Scientist: The target is a pyridoxamine 5'-phosphate oxidase family protein from the Rhizobium/Agrobacterium group.

Target sequence: MMQLRDMGEQDCLAFLAGHTRGHLACLGEKYPYIVPIQHAYEKDRLFIFSMPGLKIDLLRAHSPACVQVEEFGENRTWKSVLVQGTYDELTDTPARHDERLHAWSLLQKQPFWWEPGSLALNSESEDNPAPSIFFDISIDVVSGRQVV

Starting minibinder: QKYTGKFSPLDAEMAVSMLKQLLEKYIEDEEDISEELEKALKIAKKNGIDVSKVPKSPKELKDALEEEKDPEVIQTLAPIAMILIKIVARNRQ

Here is the predicted structure of the unmutated complex.
């Protein structure tokens, strides 16, 4: 019998550790802005890299953000974990260089890391060969639900 | 728009590393990205990057990158890498 259940914090964190793709939601001017991302979870942080673009502009203006990660299983089962957190940009400064390298070391392990959510596609991005922006979403609250 | 950013040494190395991984994967999968590379080089040239010595074949470019350690060459390749990655990501989504 299928049942909807809340996931405990440790189950949510284990779920995050086992997944690399999700959706990032940030505050847009009129509507929420939601994009796919690829992330690397470690401790209380979700590491992400991105090109410059709208998501980065919005996150720099309003640092609270959400990440949702989900999984669909057999027999109509699923899990969905929500992270509520804060944008923390790993700036290109000497103090943050070790963190940027560490973030890259985690992210580069994912197959096809250059696919969805890493790159915002627009004419400005194509014409401006800027370096990647590394950031984390610092986890403030994690919650989850599942159907078993 | 004109190229307005400068790659730190770390970011340049990371961009080239990203390019190596992308090239390796598509060569392994036998997917030809020569047209994407050509487009990336045209965009790089528009941004003032000297592309005259950059191989125009993905295989030749991958081979050249495996032994390259000159910081000036890496600095040249880094923005090309970011452009190519964007083009490939758009085409493969």
């Amino acid at each position: 019998m299928m049942q909807l259940r809340d996931m405990g914090e440790q189950d949510c964190l284990a779920f995050l550790a086992g997944h690399t793709r999700g959706h990032l939601a940030c505050l847009g001017e009129k509507y929420p802005y939601i994009v796919p991302i690829q992330h690397a979870y470690e401790k209380d942080r979700l590491f992400i890299f991105s090109m410059p673009g709208l998501k980065i502009d919005l996150l720099r203006a309003h640092s609270p953000a959400c990440v949702q990660v989900e999984e669909f299983g057999e027999n109509r089962t699923w899990k969905s974990v929500l992270v509520q957190g804060t944008y923390d940009e790993l700036t290109d400064t000497p103090a943050r260089h070790d963190e940027r390298l560490h973030a890259w070391s985690l992210l580069q392990k994912q197959p096809f890391w250059w696919e969805p959510g890493s790159l915002a596609l627009n004419s400005e991005s194509e014409d401006n060969p800027a370096p990647s922006i590394f950031f984390d979403i610092s986890i403030d609250v994690v919650s989850g639900r599942q159907v078993v | 728009q004109k190229y307005t950013g400068k790659f730190s040494p770390l970011d340049a190395e990371m961009a080239v590393s990203m390019l190596k991984q992308l090239l390796e994967k598509y060569i392994e999968d036998e997917e030809d990205i020569s047209e994407e590379l050509e487009k990336a080089l045209k965009i790089a040239k528009k941004n003032g990057i000297d592309v005259s010595k950059v191989p125009k074949s993905p295989k030749e470019l991958k081979d050249a990158l495996e032994e390259e350690k000159d910081p000036e060459v890496i600095q040249t390749l880094a923005p090309i890498a970011m452009i190519l990655i964007k083009i490939v990501a758009r085409n493969r989504q």

All structures and effects here are computed rather than measured.

What does N47P/M82F/K86H do to the binder?

Colleague: It is predicted to be harmful. In helix 2, N47 hydrogen-bonds to the backbone of target D127, which proline cannot do. In helix 4, K86 bonds to the backbone of target S125 and N128, while the shorter histidine finds no lasting partner. F82 keeps target M51 and adds S132, apparently too little compensation. The starting design remains the running best.

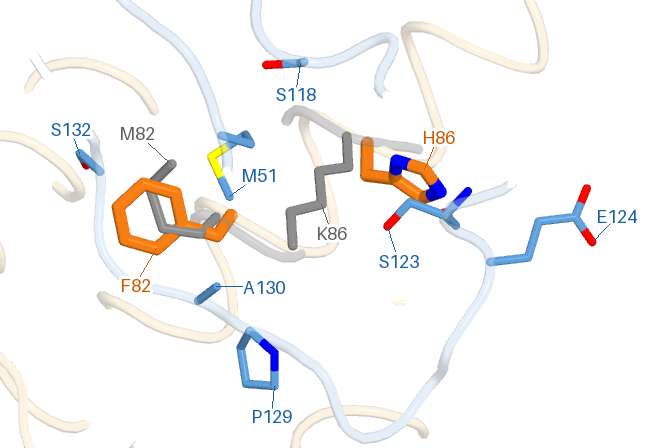
Binder swaps K86H and M82F near target M51, P129 and S132, with old side chains gray, new ones orange and target residues blue. The close-ups each come from a single predicted structure, whose polar contacts are dashed; the discussion ignores those that don't recur across predictions.

Scientist: How about P55S in a loop with A89N/R90L in helix 4?

Colleague: The modelled interface improves, and this becomes the running best. A89 only grazes the target, whereas asparagine hydrogen-bonds to target S118 and the backbone of E115. L90 still lies against target E126 but gives up the salt bridge. Position 55 has no steady contact either way. The new bonds may explain the gain, though no swap is isolated.

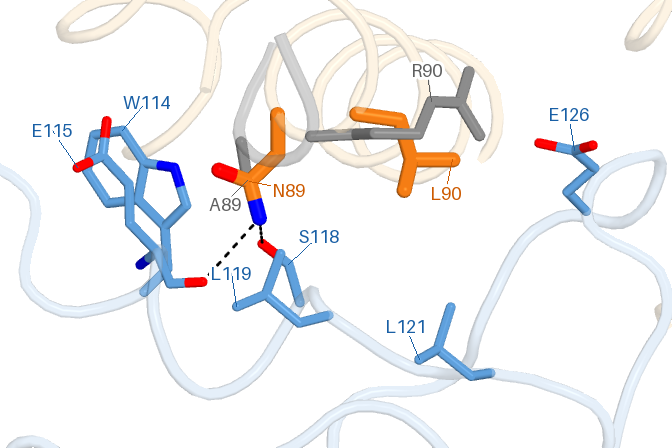
A89N and R90L beside target E115, S118 and E126.

Scientist: And Y3F/F7L/N89Q on that design?

Colleague: That is computed to be unfavorable, so it is dropped. In the binder's opening loop, Y3 rests on target P129 and F7 brushes A130 and P131; neither replacement holds a contact. Q89 touches target S118 but loses both hydrogen bonds, perhaps because the extra carbon misplaces its amide.

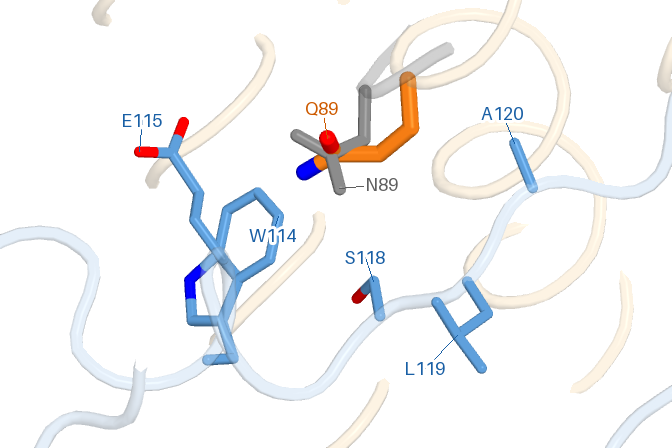
N89Q near target E115 and S118.

Scientist: What happens with S8H/I85S?

Colleague: The modelled interface deteriorates sharply, leaving no reliable binding arrangement. In the running best, loop residue S8 hydrogen-bonds to target D92, and I85 in helix 4 sits against target M51 and W114. A small polar serine probably covers that greasy surface poorly, but either swap could be responsible.

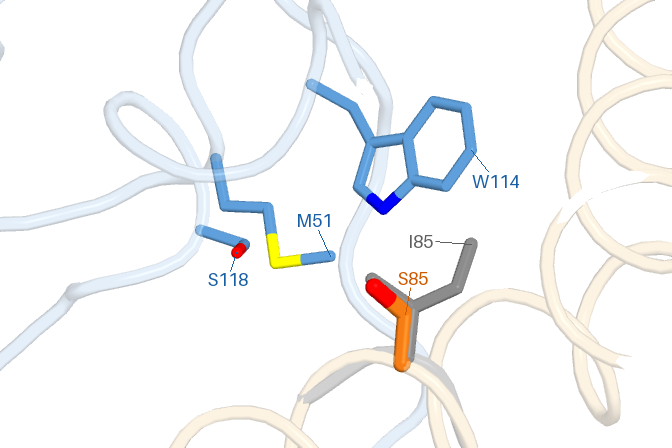
I85S near target M51 and W114, with the variant laid onto the earlier design's pose.

Scientist: Suppose we take P9E in helix 1 and restore the arginine with L90R?

Colleague: This pair is predicted to be helpful and gives a new running best. Where leucine merely touches target E126, arginine meets S123 and forms a salt bridge with D127, a sensible match for this acidic loop. Binder Q21 also gains a bond to the backbone of target F112. Position 9 has no steady contact before or after, so any contribution is probably indirect.

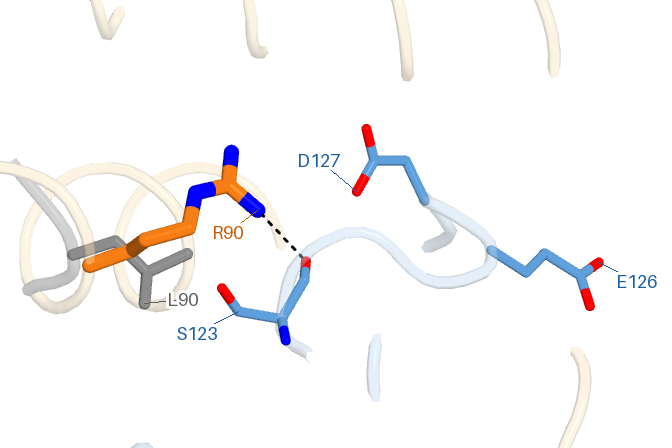
L90R with target S123, E126 and D127.

Scientist: Where does S8L/R90H leave us?

Colleague: It is computed to be strongly unfavorable and is discarded. L8 touches target D92 but lacks serine's hydroxyl for a hydrogen bond. H90, shorter than arginine and mostly uncharged, loses target S123 and the bridge to D127. Polar links thus disappear from separate parts of the interface.

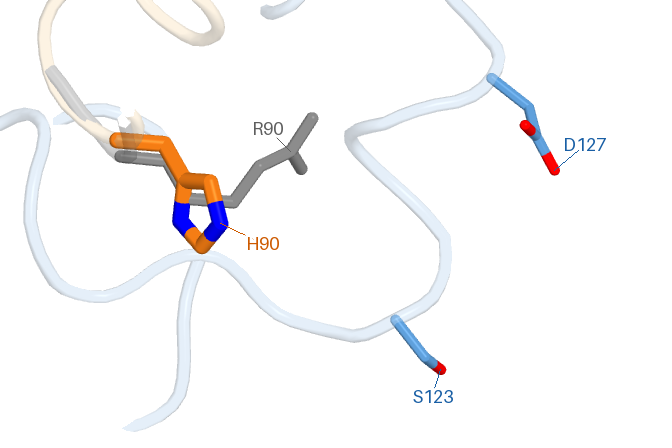
R90H near target S123 and D127.

Scientist: What about S8H/S17F/N89I?

Colleague: The prediction is that it does considerable harm, and the running best stays. H8 retains a hydrogen bond to target D92, and F17 in helix 1 packs against target W104, which serine only skims. I89 trades the bond to target S118 for contact with E115 and L119. Binder L10, Q21 and I83 each lose an interaction while others appear, so the contacts don't readily explain so large a decline.

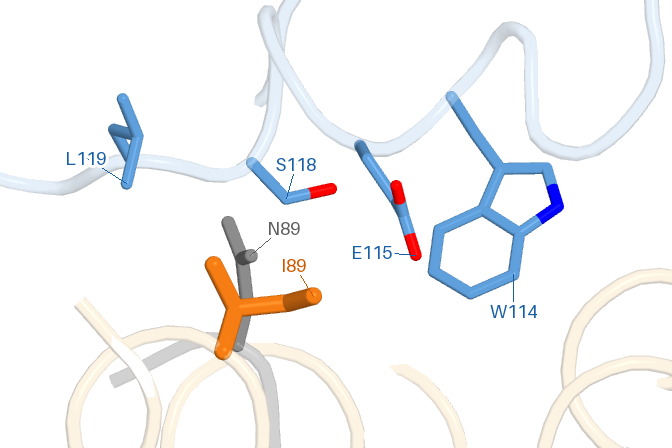
N89I among target E115, S118 and L119.

Scientist: How does Y3V/M18V fare?

Colleague: The modelled interface deteriorates badly, with no dependable placement of the binder, so we keep neither swap. M18 in helix 1 normally reaches target F49, W113 and W114. Flexible methionine can mould itself to aromatic rings, whereas short, branched valine may leave a gap. Replacing Y3 also removes the ring that rests on target P129.

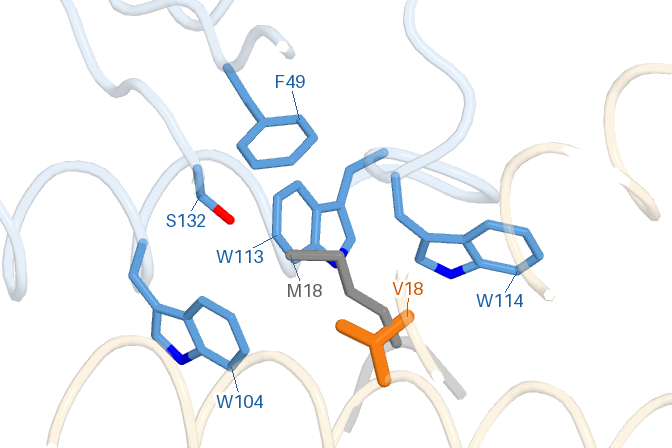
M18V facing target F49, W113 and W114.

Scientist: And a larger residue there, in Q1D/M18Y/I43H?

Colleague: That too is predicted to be very harmful and is rejected, again without a trustworthy complex. A rigid tyrosine may not fit among the target's aromatic rings as methionine does. However, the variant also replaces I43, which lies against target D127 from helix 2, and terminal Q1, which has only glancing contacts, so the cause stays open.

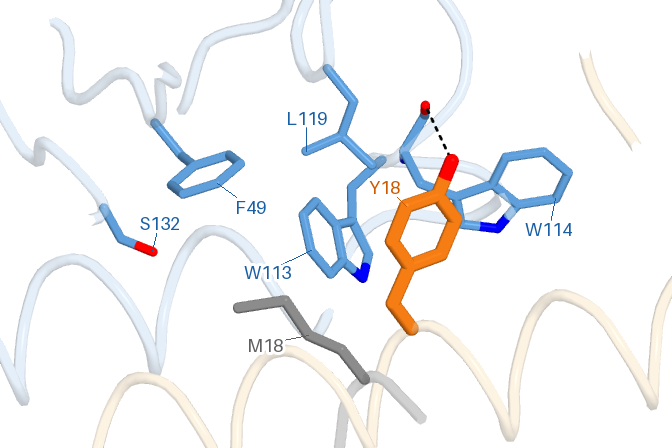
M18Y near target F49, W113 and W114.

Scientist: What comes of K25V/R90L?

Colleague: The computed effect is unfavorable, so the running best holds. In helix 1, V25 touches target F112 just as lysine does. L90 gives up the bridge to target D127 and hardly reaches A120 and E126. Together with the earlier gain on restoring arginine, this suggests that R90 suits the site better than leucine, although both comparisons include a second swap.

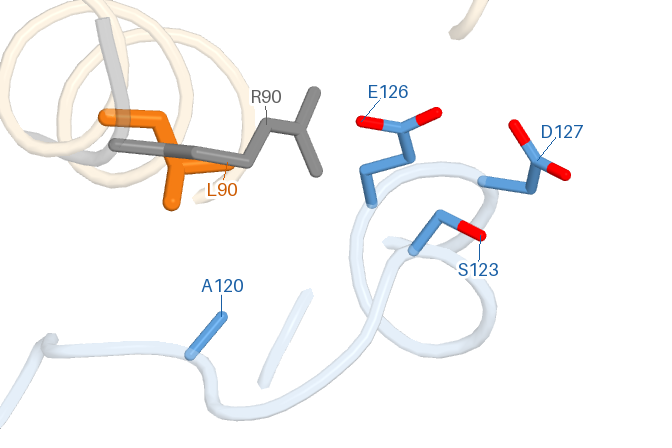
R90L near target A120, E126 and D127.

Scientist: Take I83V/K86E/N89L, all in helix 4.

Colleague: The modelled interface deteriorates greatly, and these are set aside. V83 keeps target P129 but loses N128. E86 bonds to target S123 and S125 in place of lysine's contacts with M51 and the N128 backbone; it also brings negative charge toward an acidic loop, which may be costly. L89 touches target W114 and S118 without asparagine's hydrogen bond.

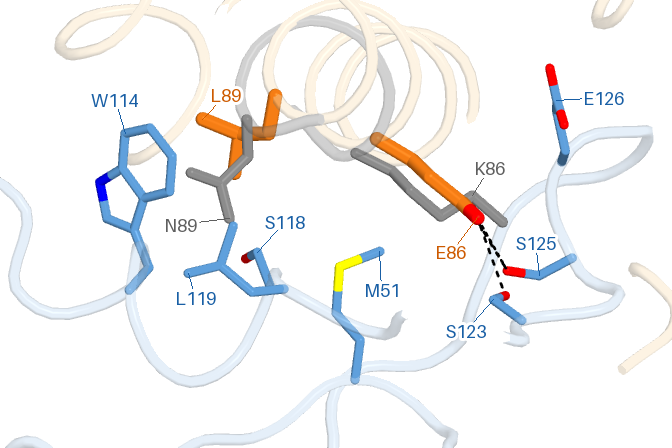
K86E and N89L near target M51, W114, S118, S123 and S125.

Scientist: What is the effect of K39H/I83K?

Colleague: It is predicted to be highly harmful and isn't carried forward. K83 bonds to the backbone of target E126 but abandons isoleucine's packing on N128 and P129. In helix 2, H39 loses lysine's faint contact with target D127. Binder I43 also leaves D127, so the fit along this loop seems to loosen despite the new bond.

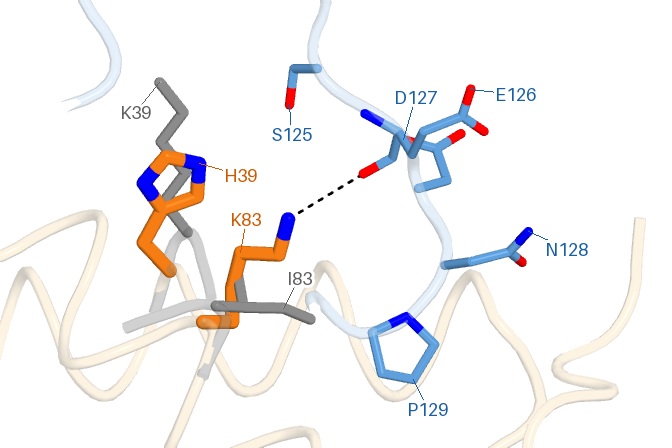
I83K and K39H beside target E126, D127, N128 and P129.

Scientist: How about Q1M/D11G/R90I?

Colleague: It is computed to be very unfavorable, with no credible docking, and the running best stands. Although D11 in helix 1 lies near the like-charged target D92, it forms a salt bridge with target R100. Glycine removes that and may weaken the helix, while I90 cannot pair with target D127. Those losses seem likelier causes than changing the lightly engaged Q1.

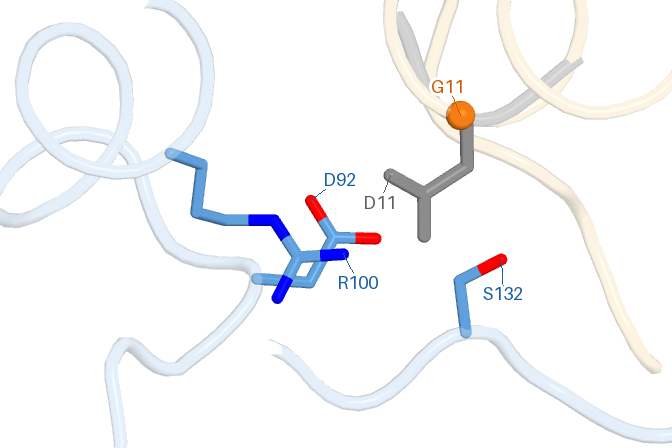
D11G near target D92 and R100, with the variant laid onto the earlier design's pose.

Scientist: And L22R/R90E?

Colleague: The modelled interface deteriorates severely and the binder's position becomes uncertain, so both are dropped. E90 puts an acid where arginine pairs with target D127, inviting repulsion. R22 puts a charge in helix 1 where leucine lightly touches target W114. Their separate effects are unknown.

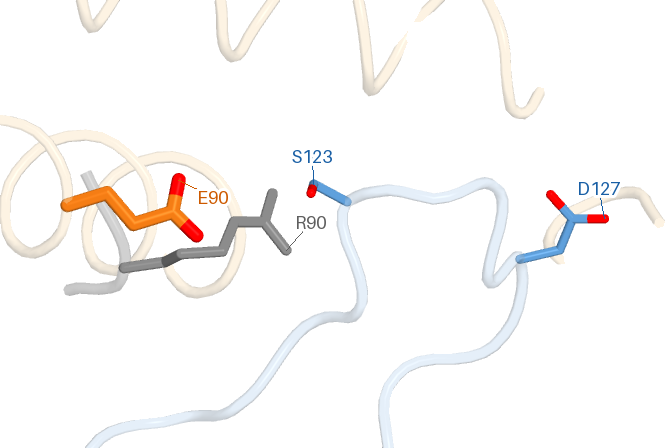
R90E near target S123 and D127.

Scientist: What does S8T/Q21E/I83N do?

Colleague: A strongly harmful effect is predicted, leaving the running best unchanged. In helix 1, E21 keeps a bond to the backbone of target F112 and adds one to W114. But T8 loses the bond to target D92, N83 only skims target N128 and P129, and binder N47 loses P129. Weaker packing around that proline is a plausible contributor.

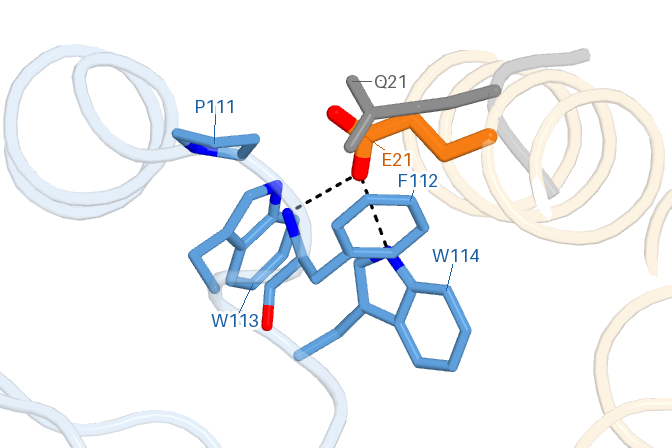
Q21E beside target F112 and W114.

Scientist: What about Q21K/N89A?

Colleague: This is computed to be favorable and becomes the running best. K21 stays against target W114, where lysine's carbon chain and positive charge can suit an aromatic ring, but loses the bond to F112. A89 exchanges the bond to target S118 for contact with L119, and binder M18 loses target F49. The contacts don't clearly explain the gain, but evidently neither hydrogen bond is essential to the prediction.

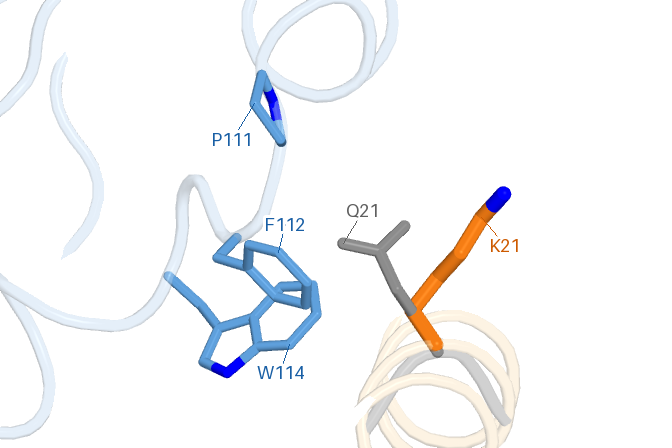
Q21K beside target F112 and W114.

Scientist: And E13Q/N47Q on that design?

Colleague: The modelled interface deteriorates, so neither is kept. Q13 in helix 1 only grazes target W104, which glutamate packs against. Q47 bonds to target N128 but loses asparagine's bond to the D127 backbone and its packing on P129. The shorter amide may fit this loop better.

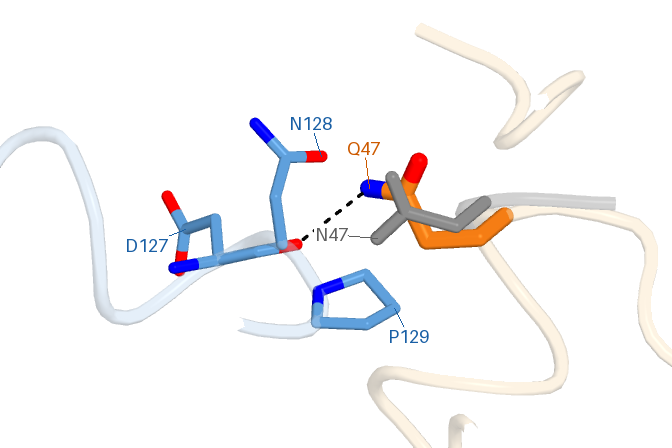
N47Q near target D127, N128 and P129.

Scientist: Which design comes out best overall?

Colleague: The one made by Q21K/N89A, whose modelled interface is confident and far better than the starting one. Positions 89 and 90 have returned to their original residues, so it differs from the start only by P9E/Q21K/P55S. Of these, only K21 steadily touches the target, and none is assessed alone.

Its sequence: QKYTGKFSELDAEMAVSMLKKLLEKYIEDEEDISEELEKALKIAKKNGIDVSKVSKSPKELKDALEEEKDPEVIQTLAPIAMILIKIVARNRQ

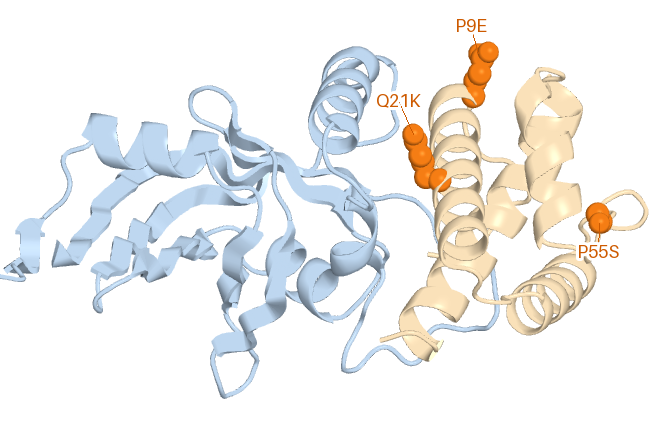
The whole final complex, with the target pale blue, the binder pale orange and side chains that differ from the start as orange spheres.

Scientist: So what does this target want from a binder?

Colleague: The predictions favor nonpolar cover for the target's W104, W113, W114 and M51, supplied by binder L10, M14, M18, M82 and I85, with K21 also on W114. Flexible methionine appears to suit position 18. Target P129 is surrounded by binder Y3, N47, P79 and I83, with a sizeable hydrophobic side chain preferred at 83.

They also favor well-placed polar groups: binder S8 for target D92, D11 for R100, and N47 and K86 for the backbone of D127 and N128. Arginine is preferred at 90, facing the acidic loop, although it has no steady contact in the final model. At 89, alanine and asparagine both appear in improved designs, while larger residues appear only in poorer ones.

Since every variant combines swaps, the cautions are inferences. The predictions argue against acids at 86 or 90, polar residues at 83 or 85, short branched or bulky rigid residues at 18, and giving up established packing to gain a hydrogen bond.